# Mutating a nanobody against YlxQ

YlxQ is a putative ribosomal protein from Eubacteriales. The site considered here combines helices, a short strand and neighbouring loops, and the binder was a 123-residue nanobody.

Target sequence: MENRKKVQSMIGMAYKAGRVISGEDPVRFALKKNNIKLLIIAEDASENTKKRFINSAVYYHIPYFIYMTKEELSISLGQKIRSIAGITDEGFSDYLISLLNKY

Starting nanobody: DVQLVESGGGLVQPGGSLRLSCAASGFTSSIKAMGWFRQAPGKEREFIGAIVLALDSTFYAVSVKGRFTISRDNSKNTLYLQMNSLRPEDTAVYYCAASSRTGGFYANFFDYWGQGTLVTVSS

Predicted complex (target, then binder):
């Protein structure tokens, strides 16, 4: 769908602007510092990874979406294969949420 | 189309328990998460807890963790909220909600809502 490409492109723009943290440990650390505004969990992340990061998102009151495969995310993240990406900027986060929550 | 009907609300004394039910009917195969929200007068709708069906896992707001338990009856499309150690601040209208998306637990991420059932915790 066209929205999926928009989300991928917007994450890429956020990444180029230095507004994305990715990978399980860096994101977990950034969550504790209240630096994450939106969490993206890969569709093909393990069940344990999904449960762990959903639980963290609930604890820290952070919106999350399970969206895109690790491979699809890698296009946005400079070819890095990651299960988890965190958007650190409120503006990028709000726009991404509007795309992910609407049809 | 999905319909959700809550039941089980009522008046209970502090320290008491109450079990809420949410019967789901209609085109429920599209549902990916079900949960409970509450709204006290003059306040925004507050997330209580939810189950993510694909993970068969429950997640709870800090304010109710350890006191409230979500369960479901797989054969009856019914979600339950067991509320223990109730406090006056738990007084609210409780809503069952369902989502066809794999997003977070904010109210605007849920597509289907019940009518609400009132829980009053008072001496």
């Amino acid at each position: 769908m066209e929205n999926r490409k928009k989300v991928q492109s917007m994450i890429g723009m956020a990444y180029k602007a230095g507004r994305v943290i990715s990978g399980e440990d860096p994101v977990r650390f950034a969550l504790k510092k209240n630096n994450i505004k939106l969490l993206i969990i890969a569709e093909d992340a393990s069940e344990n990874t999904k449960k762990r990061f959903i639980n963290s998102a609930v604890y820290y009151h952070i919106p999350y979406f399970i969206y895109m495969t690790k491979e699809e995310l890698s296009i946005s993240l400079g070819q890095k294969i990651r299960s988890i990406a965190g958007i650190t900027d409120e503006g990028f986060s709000d726009y991404l949420i509007s795309l992910l929550n609407k049809y | 189309d999905v319909q959700l009907v809550e039941s089980g609300g009522g008046l209970v004394q502090p320290g008491g328990s109450l079990r809420l039910s949410c019967a789901a009917s209609g085109f429920t195969s599209s549902i990916k998460a079900m949960g409970w929200f509450r709204q006290a007068p003059g306040k925004e709708r507050e997330f209580i807890g939810a189950i993510v069906l694909a993970l068969d896992s429950t997640f709870y707001a800090v304010s109710v963790k350890g006191r409230f338990t979500i369960s479901r009856d797989n054969s009856k499309n019914t979600l339950y909220l067991q509320m223990n150690s109730l406090r006056p601040e738990d007084t609210a209208v409780y809503y069952c909600a369902a989502s066809s998306r794999t997003g977070g637990f904010y109210a605007n991420f849920f597509d289907y809502w019940g009518q609400g059932t009132l829980v009053t915790v008072s001496s």

All structures and binding effects here were computed, not measured in a laboratory. Numbering runs sequentially along each chain rather than following an antibody scheme, and all mutations are in the nanobody.

In the starting model, the nanobody's CDR2 loop lay against the target helix around Lys51. Its CDR3 loop followed the target strand from Tyr64 to Ile66 and reached the helix bearing Asn101.

## 1. Val52Trp + Asn108Met

Val52 in CDR2 grazed target Tyr64, while the backbone of Asn108 in CDR3 hydrogen-bonded to target Asn101. Versus the starting design, the pair was predicted to bind far worse. No reliable pose emerged. Tryptophan's bulk was a plausible cause, but this round could not separate the mutations.

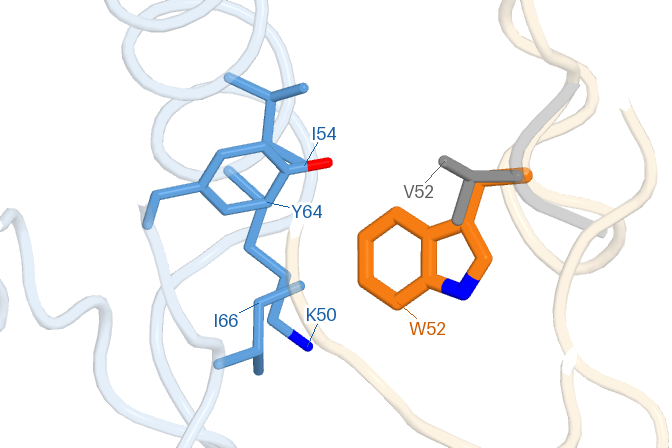
Val52Trp near target Ile54, Tyr64 and Ile66, with the old side chain gray, the new one orange and target residues blue. Each close-up shows one of several predicted models, with close polar atoms joined by dashes; the description keeps to bonds found in a majority of the models.

## 2. Ser57Glu + Phe59Tyr

In CDR2, Ser57 hydrogen-bonded to target Lys51, and Phe59 rested against target Lys51, Ile54 and Asn55. Built from the starting design, this variant was modelled as a much weaker binder. Its placement was uncertain, and either larger side chain might have disturbed the fit against the helix.

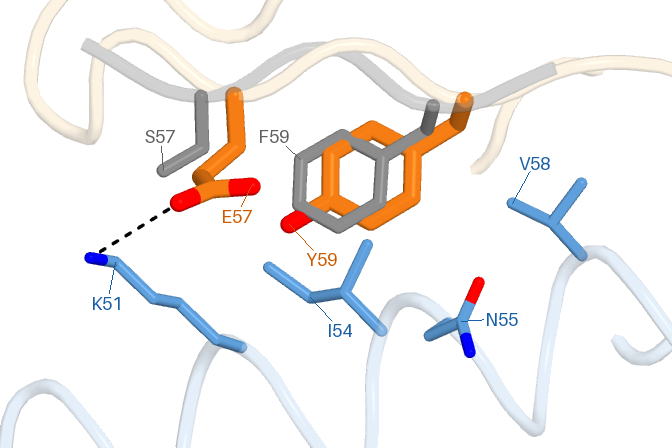
Ser57Glu + Phe59Tyr beside target Lys51, Ile54, Asn55 and Val58.

## 3. Gly103Leu + Gly104Asn

Both CDR3 glycines used their backbones to hydrogen-bond with target Tyr64. With these mutations, the nanobody was expected to be a far looser partner. It could not be placed confidently. One or both new side chains may have kept the loop from approaching the strand closely.

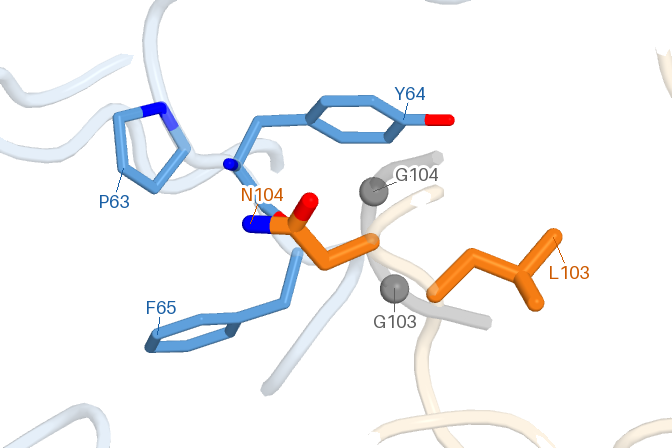
Gly103Leu + Gly104Asn beside target Pro63, Tyr64 and Phe65.

## 4. Arg101Ile + Phe109Asn

In CDR3, Arg101 hydrogen-bonded to target Asn101 and leaned on target Tyr103. Phe109 covered target Pro63, Phe65, Ile97 and Asn101. Predicted affinity diminished versus the starting design, with no dependable pose. Putting a small polar amide on that largely hydrophobic patch was a likely cost, though it was not tested alone.

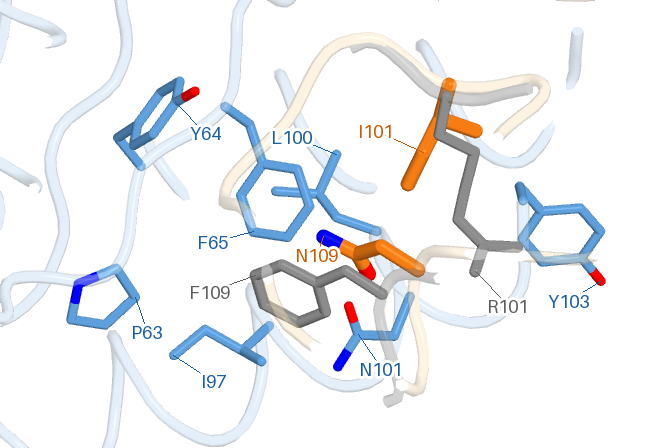
Arg101Ile + Phe109Asn with target Pro63, Phe65, Ile97, Asn101 and Tyr103.

## 5. Val52Trp

This time only the valine skimming target Tyr64 changed. Versus the starting design, Val52Trp was predicted to bind far worse, and its pose was unresolved. Tryptophan alone thus sufficed for a loss like that in round 1, probably because there was too little room.

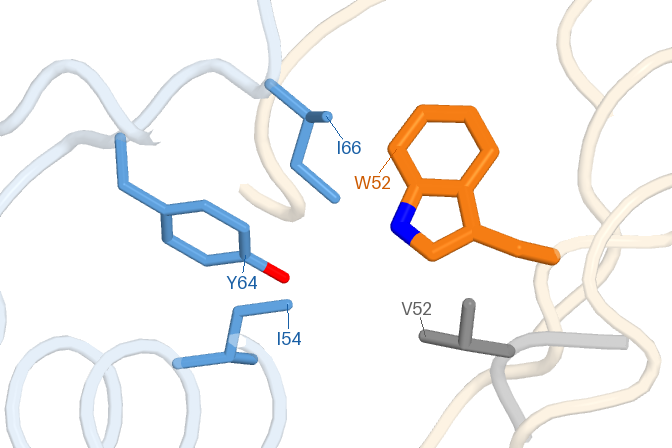
Val52Trp with target Ile54, Tyr64 and Ile66.

## 6. Ser57Asp

Aspartate replaced the serine that touched and hydrogen-bonded to target Lys51. The variant was computed to be much the weaker binder. No trustworthy contacts emerged. An acid beside lysine can form a salt bridge, but serine's size and bonding geometry may have mattered more.

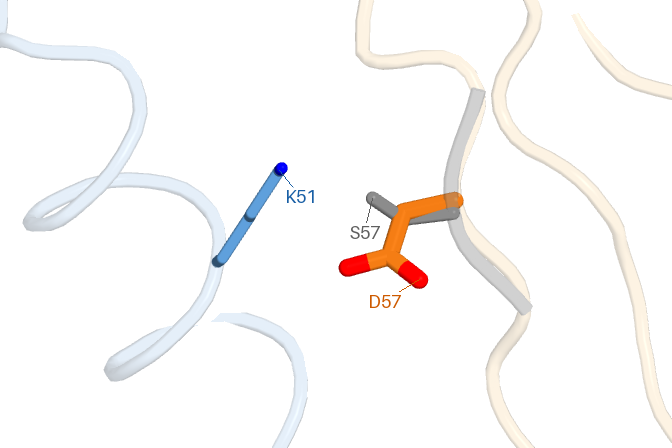
Ser57Asp beside target Lys51.

## 7. Phe59Ile

The ring lying on target Lys51, Ile54 and Asn55 gave way to a branched side chain. This made the nanobody a far looser predicted partner, without a clear pose. Hydrophobicity alone apparently could not replace the ring's reach and flat face.

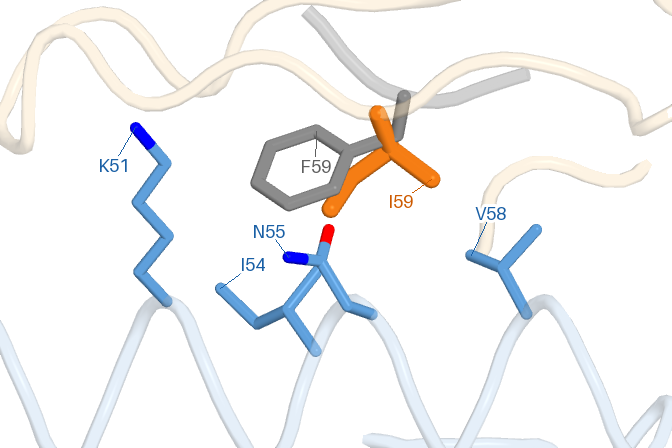
Phe59Ile with target Lys51, Ile54, Asn55 and Val58.

## 8. Thr102Ile

Thr102 in CDR3 sat against target Ile66, hydrogen-bonding to that residue's backbone through both its own backbone and its hydroxyl. Predicted affinity fell with isoleucine. The pose was uncertain, but a nonpolar side chain may be a poor match for a strand's polar edge.

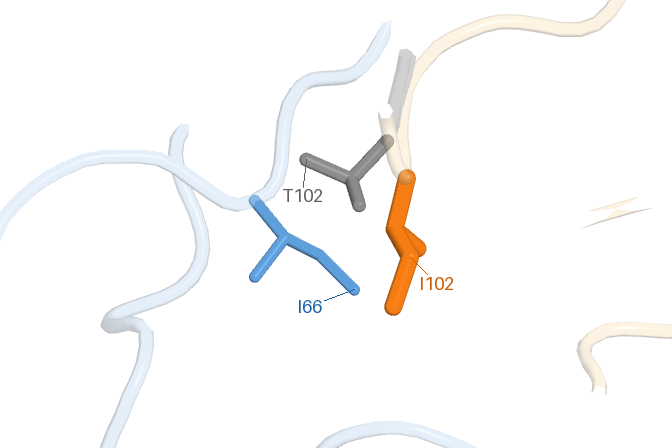
Thr102Ile beside target Ile66.

## 9. Thr102Phe

The same threonine on target Ile66 became an aromatic residue. Versus the starting design, Thr102Phe was predicted to bind worse. Its contacts could not be assigned, although the result again suggested that hydrophobic bulk did not suit this position.

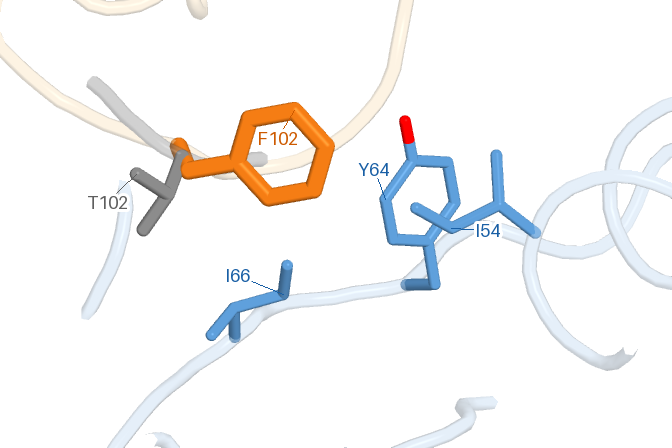
Thr102Phe with target Ile54, Tyr64 and Ile66.

## 10. Tyr106Leu

Tyr106 in CDR3 lay against target Ile62 and Pro63 and hydrogen-bonded to the backbone of target His61. The leucine variant was modelled as neither stronger nor weaker, and was not kept. Leu106 only brushed target Pro63, suggesting that tyrosine's hydrogen bond brought little net benefit.

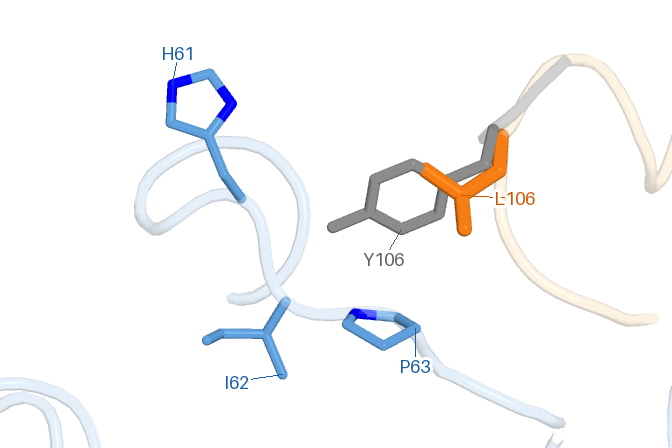
Tyr106Leu with target His61, Ile62 and Pro63.

## 11. Val52Ile

This mutation added one carbon to the valine that lightly touched target Tyr64. The nanobody was expected to be a looser partner and had no reliable pose. Together with the larger loss for tryptophan, this hinted at a tight size limit.

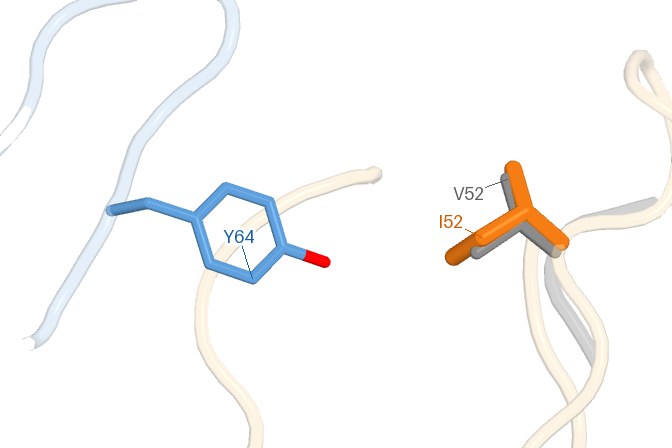
Val52Ile beside target Tyr64.

## 12. Ser57Tyr

Serine's hydroxyl bonded to target Lys51, and tyrosine carries the same group on a much longer frame. Computed affinity diminished versus the starting design. The binding geometry was unclear, but the loss fitted a preference for a small residue here.

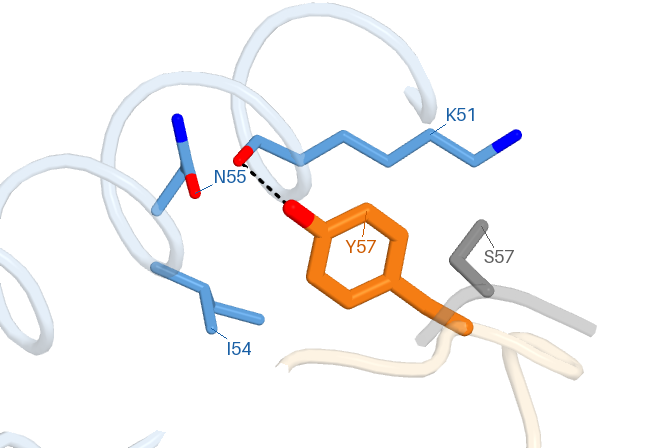
Ser57Tyr with target Lys51, Ile54 and Asn55.

## 13. Arg101Val

Valine replaced the arginine that reached target Asn101 and Tyr103. The variant was predicted to bind about as well as the starting design, which remained the best design so far. Val101 made only glancing contact with target Leu100, Asn101 and Lys102. Arginine's interactions therefore seemed dispensable, pointing toward Phe109Asn as the trouble in round 4.

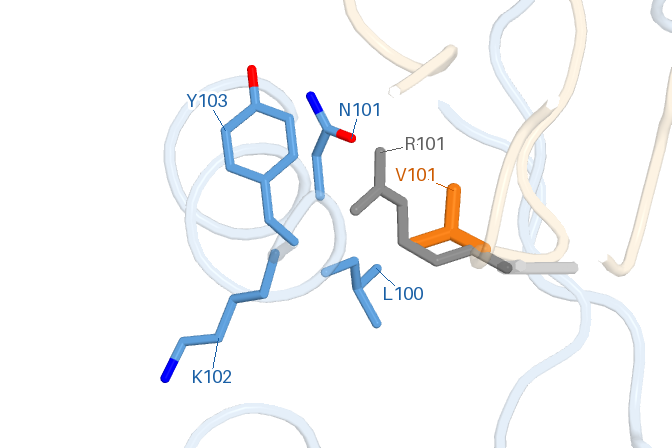
Arg101Val with target Leu100, Asn101, Lys102 and Tyr103.

## 14. Tyr106Phe

This mutation removed the hydroxyl bonded to target His61 from the ring resting on target Ile62 and Pro63. The variant was modelled as the stronger binder and became the best design so far. Phe106 preserved both packing contacts. A polar group must shed water to enter an interface, and the hydroxyl's bond may not have repaid that cost.

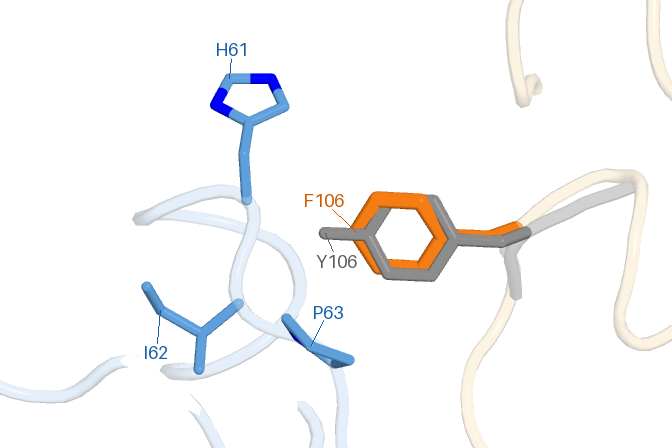
Tyr106Phe with target His61, Ile62 and Pro63.

## 15. Phe59Asn

With Tyr106Phe carried forward, asparagine replaced the ring against target Lys51, Ile54 and Asn55. The result was a far looser predicted partner. No convincing pose was found, plausibly because a short amide could not cover the helix's nonpolar surface.

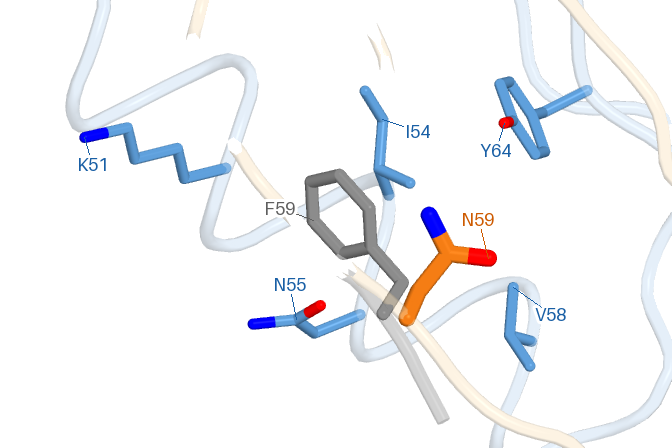
Phe59Asn with target Lys51, Ile54, Asn55, Val58 and Tyr64.

## 16. Phe59Asp

Aspartate put a negative charge where the same ring met target Lys51 and its neighbours. Predicted affinity dropped steeply versus the best design so far, leaving the contacts uncertain. Any attraction to the lysine apparently could not make up for the missing ring.

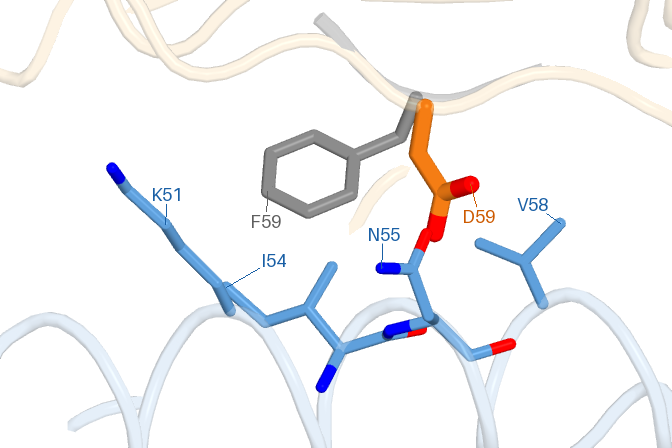
Phe59Asp laid onto the earlier design's pose, with target Lys51, Ile54, Asn55 and Val58.

## 17. Gly103Ala + Asn108Arg

The backbones of Gly103 and Asn108 hydrogen-bonded to target Tyr64 and Asn101, respectively. Versus the best design so far, the pair was predicted to bind better, and both mutations were carried forward.

Both bonds survived, and Ala103 gained contact with target Phe65, while the hydroxyl of nanobody Thr102 lost its bond to target Ile66. Alanine's methyl may have filled a small gap, but neither mutation was tested alone, so neither can take the credit.

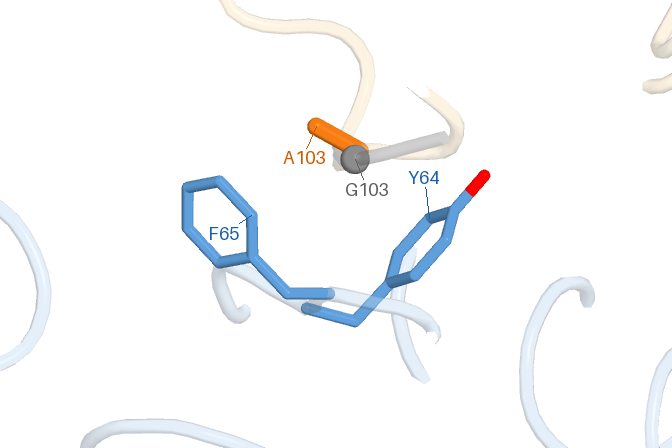
Gly103Ala beside target Tyr64 and Phe65.

## 18. Phe106Gln + Phe109Ile

Phe106 now contacted target His61, Ile62 and Pro63, while Phe109 spanned target Pro63, Phe65, Ile97 and Asn101. Built from the best design so far, this variant was computed to be a much weaker binder. Gln106 retained only target Pro63, and Ile109 only target Phe65. Reduced packing probably explained the loss, though each mutation's share was unknown.

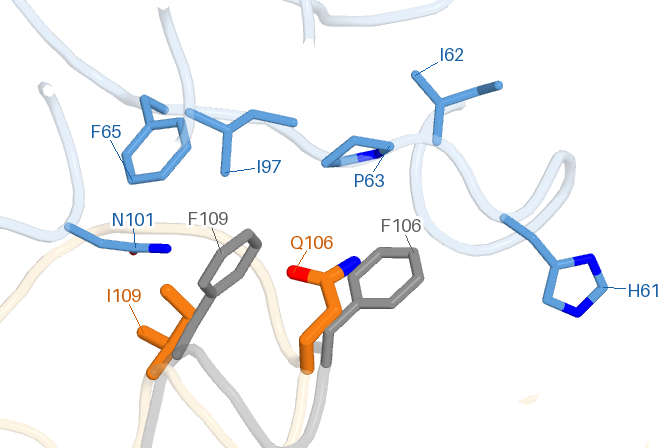
Phe106Gln + Phe109Ile with target His61, Ile62, Pro63, Phe65, Ile97 and Asn101.

## 19. Thr102Asp

Thr102 still touched target Ile66 and shared a backbone hydrogen bond with it. With aspartate, the nanobody was predicted to be a far tighter partner than the best design so far, and the mutation was kept. Asp102 made the same contacts, so they did not explain the gain. Longer-range attraction to this lysine-rich target was one possibility.

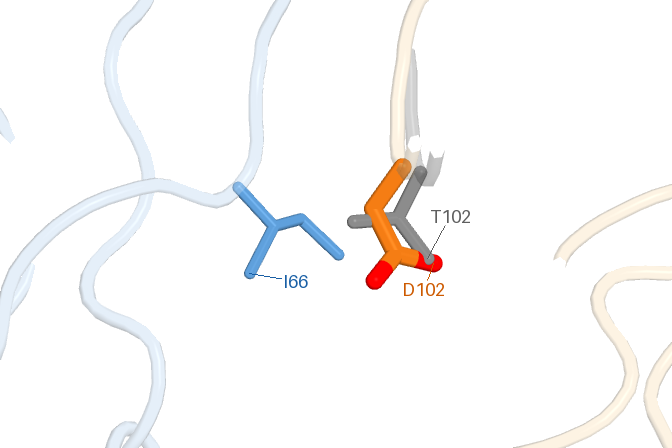
Thr102Asp beside target Ile66.

## The final design

The best design overall carried Thr102Asp + Gly103Ala + Tyr106Phe + Asn108Arg, all in CDR3. It had a confidently modelled interface and was predicted to bind far better than the starting nanobody.

Final sequence: DVQLVESGGGLVQPGGSLRLSCAASGFTSSIKAMGWFRQAPGKEREFIGAIVLALDSTFYAVSVKGRFTISRDNSKNTLYLQMNSLRPEDTAVYYCAASSRDAGFFARFFDYWGQGTLVTVSS

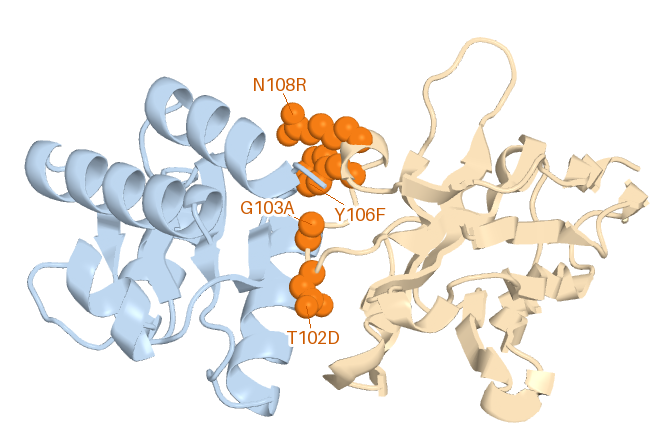
The final complex, with the target pale blue, the nanobody pale orange and side chains that differ from the start as orange spheres.

## What YlxQ wants from a binder

The predictions favor a CDR3 whose backbone at positions 102 to 104 hydrogen-bonds to target Tyr64 and Ile66. Aspartate, alanine and glycine made the best combination tried there, while hydrophobic bulk at 102 and the Leu103 and Asn104 pair were disfavored.

They also favor phenylalanines at binder positions 106 and 109, covering the surface around target Pro63 and Phe65. Binder Phe105 rested on target Ile54 and Val58 but was never varied. Binder position 101 tolerated valine, and arginine at 108 was supported only alongside Ala103.

Against the target's Lys51 helix, the predictions favor keeping the binder's aromatic Phe59 and small, hydrogen-bonding Ser57, with compact Val52 nearby. The changes to avoid there are enlarging 52 or 57 and giving up the ring at 59, even for an acid that could in principle pair with the lysine.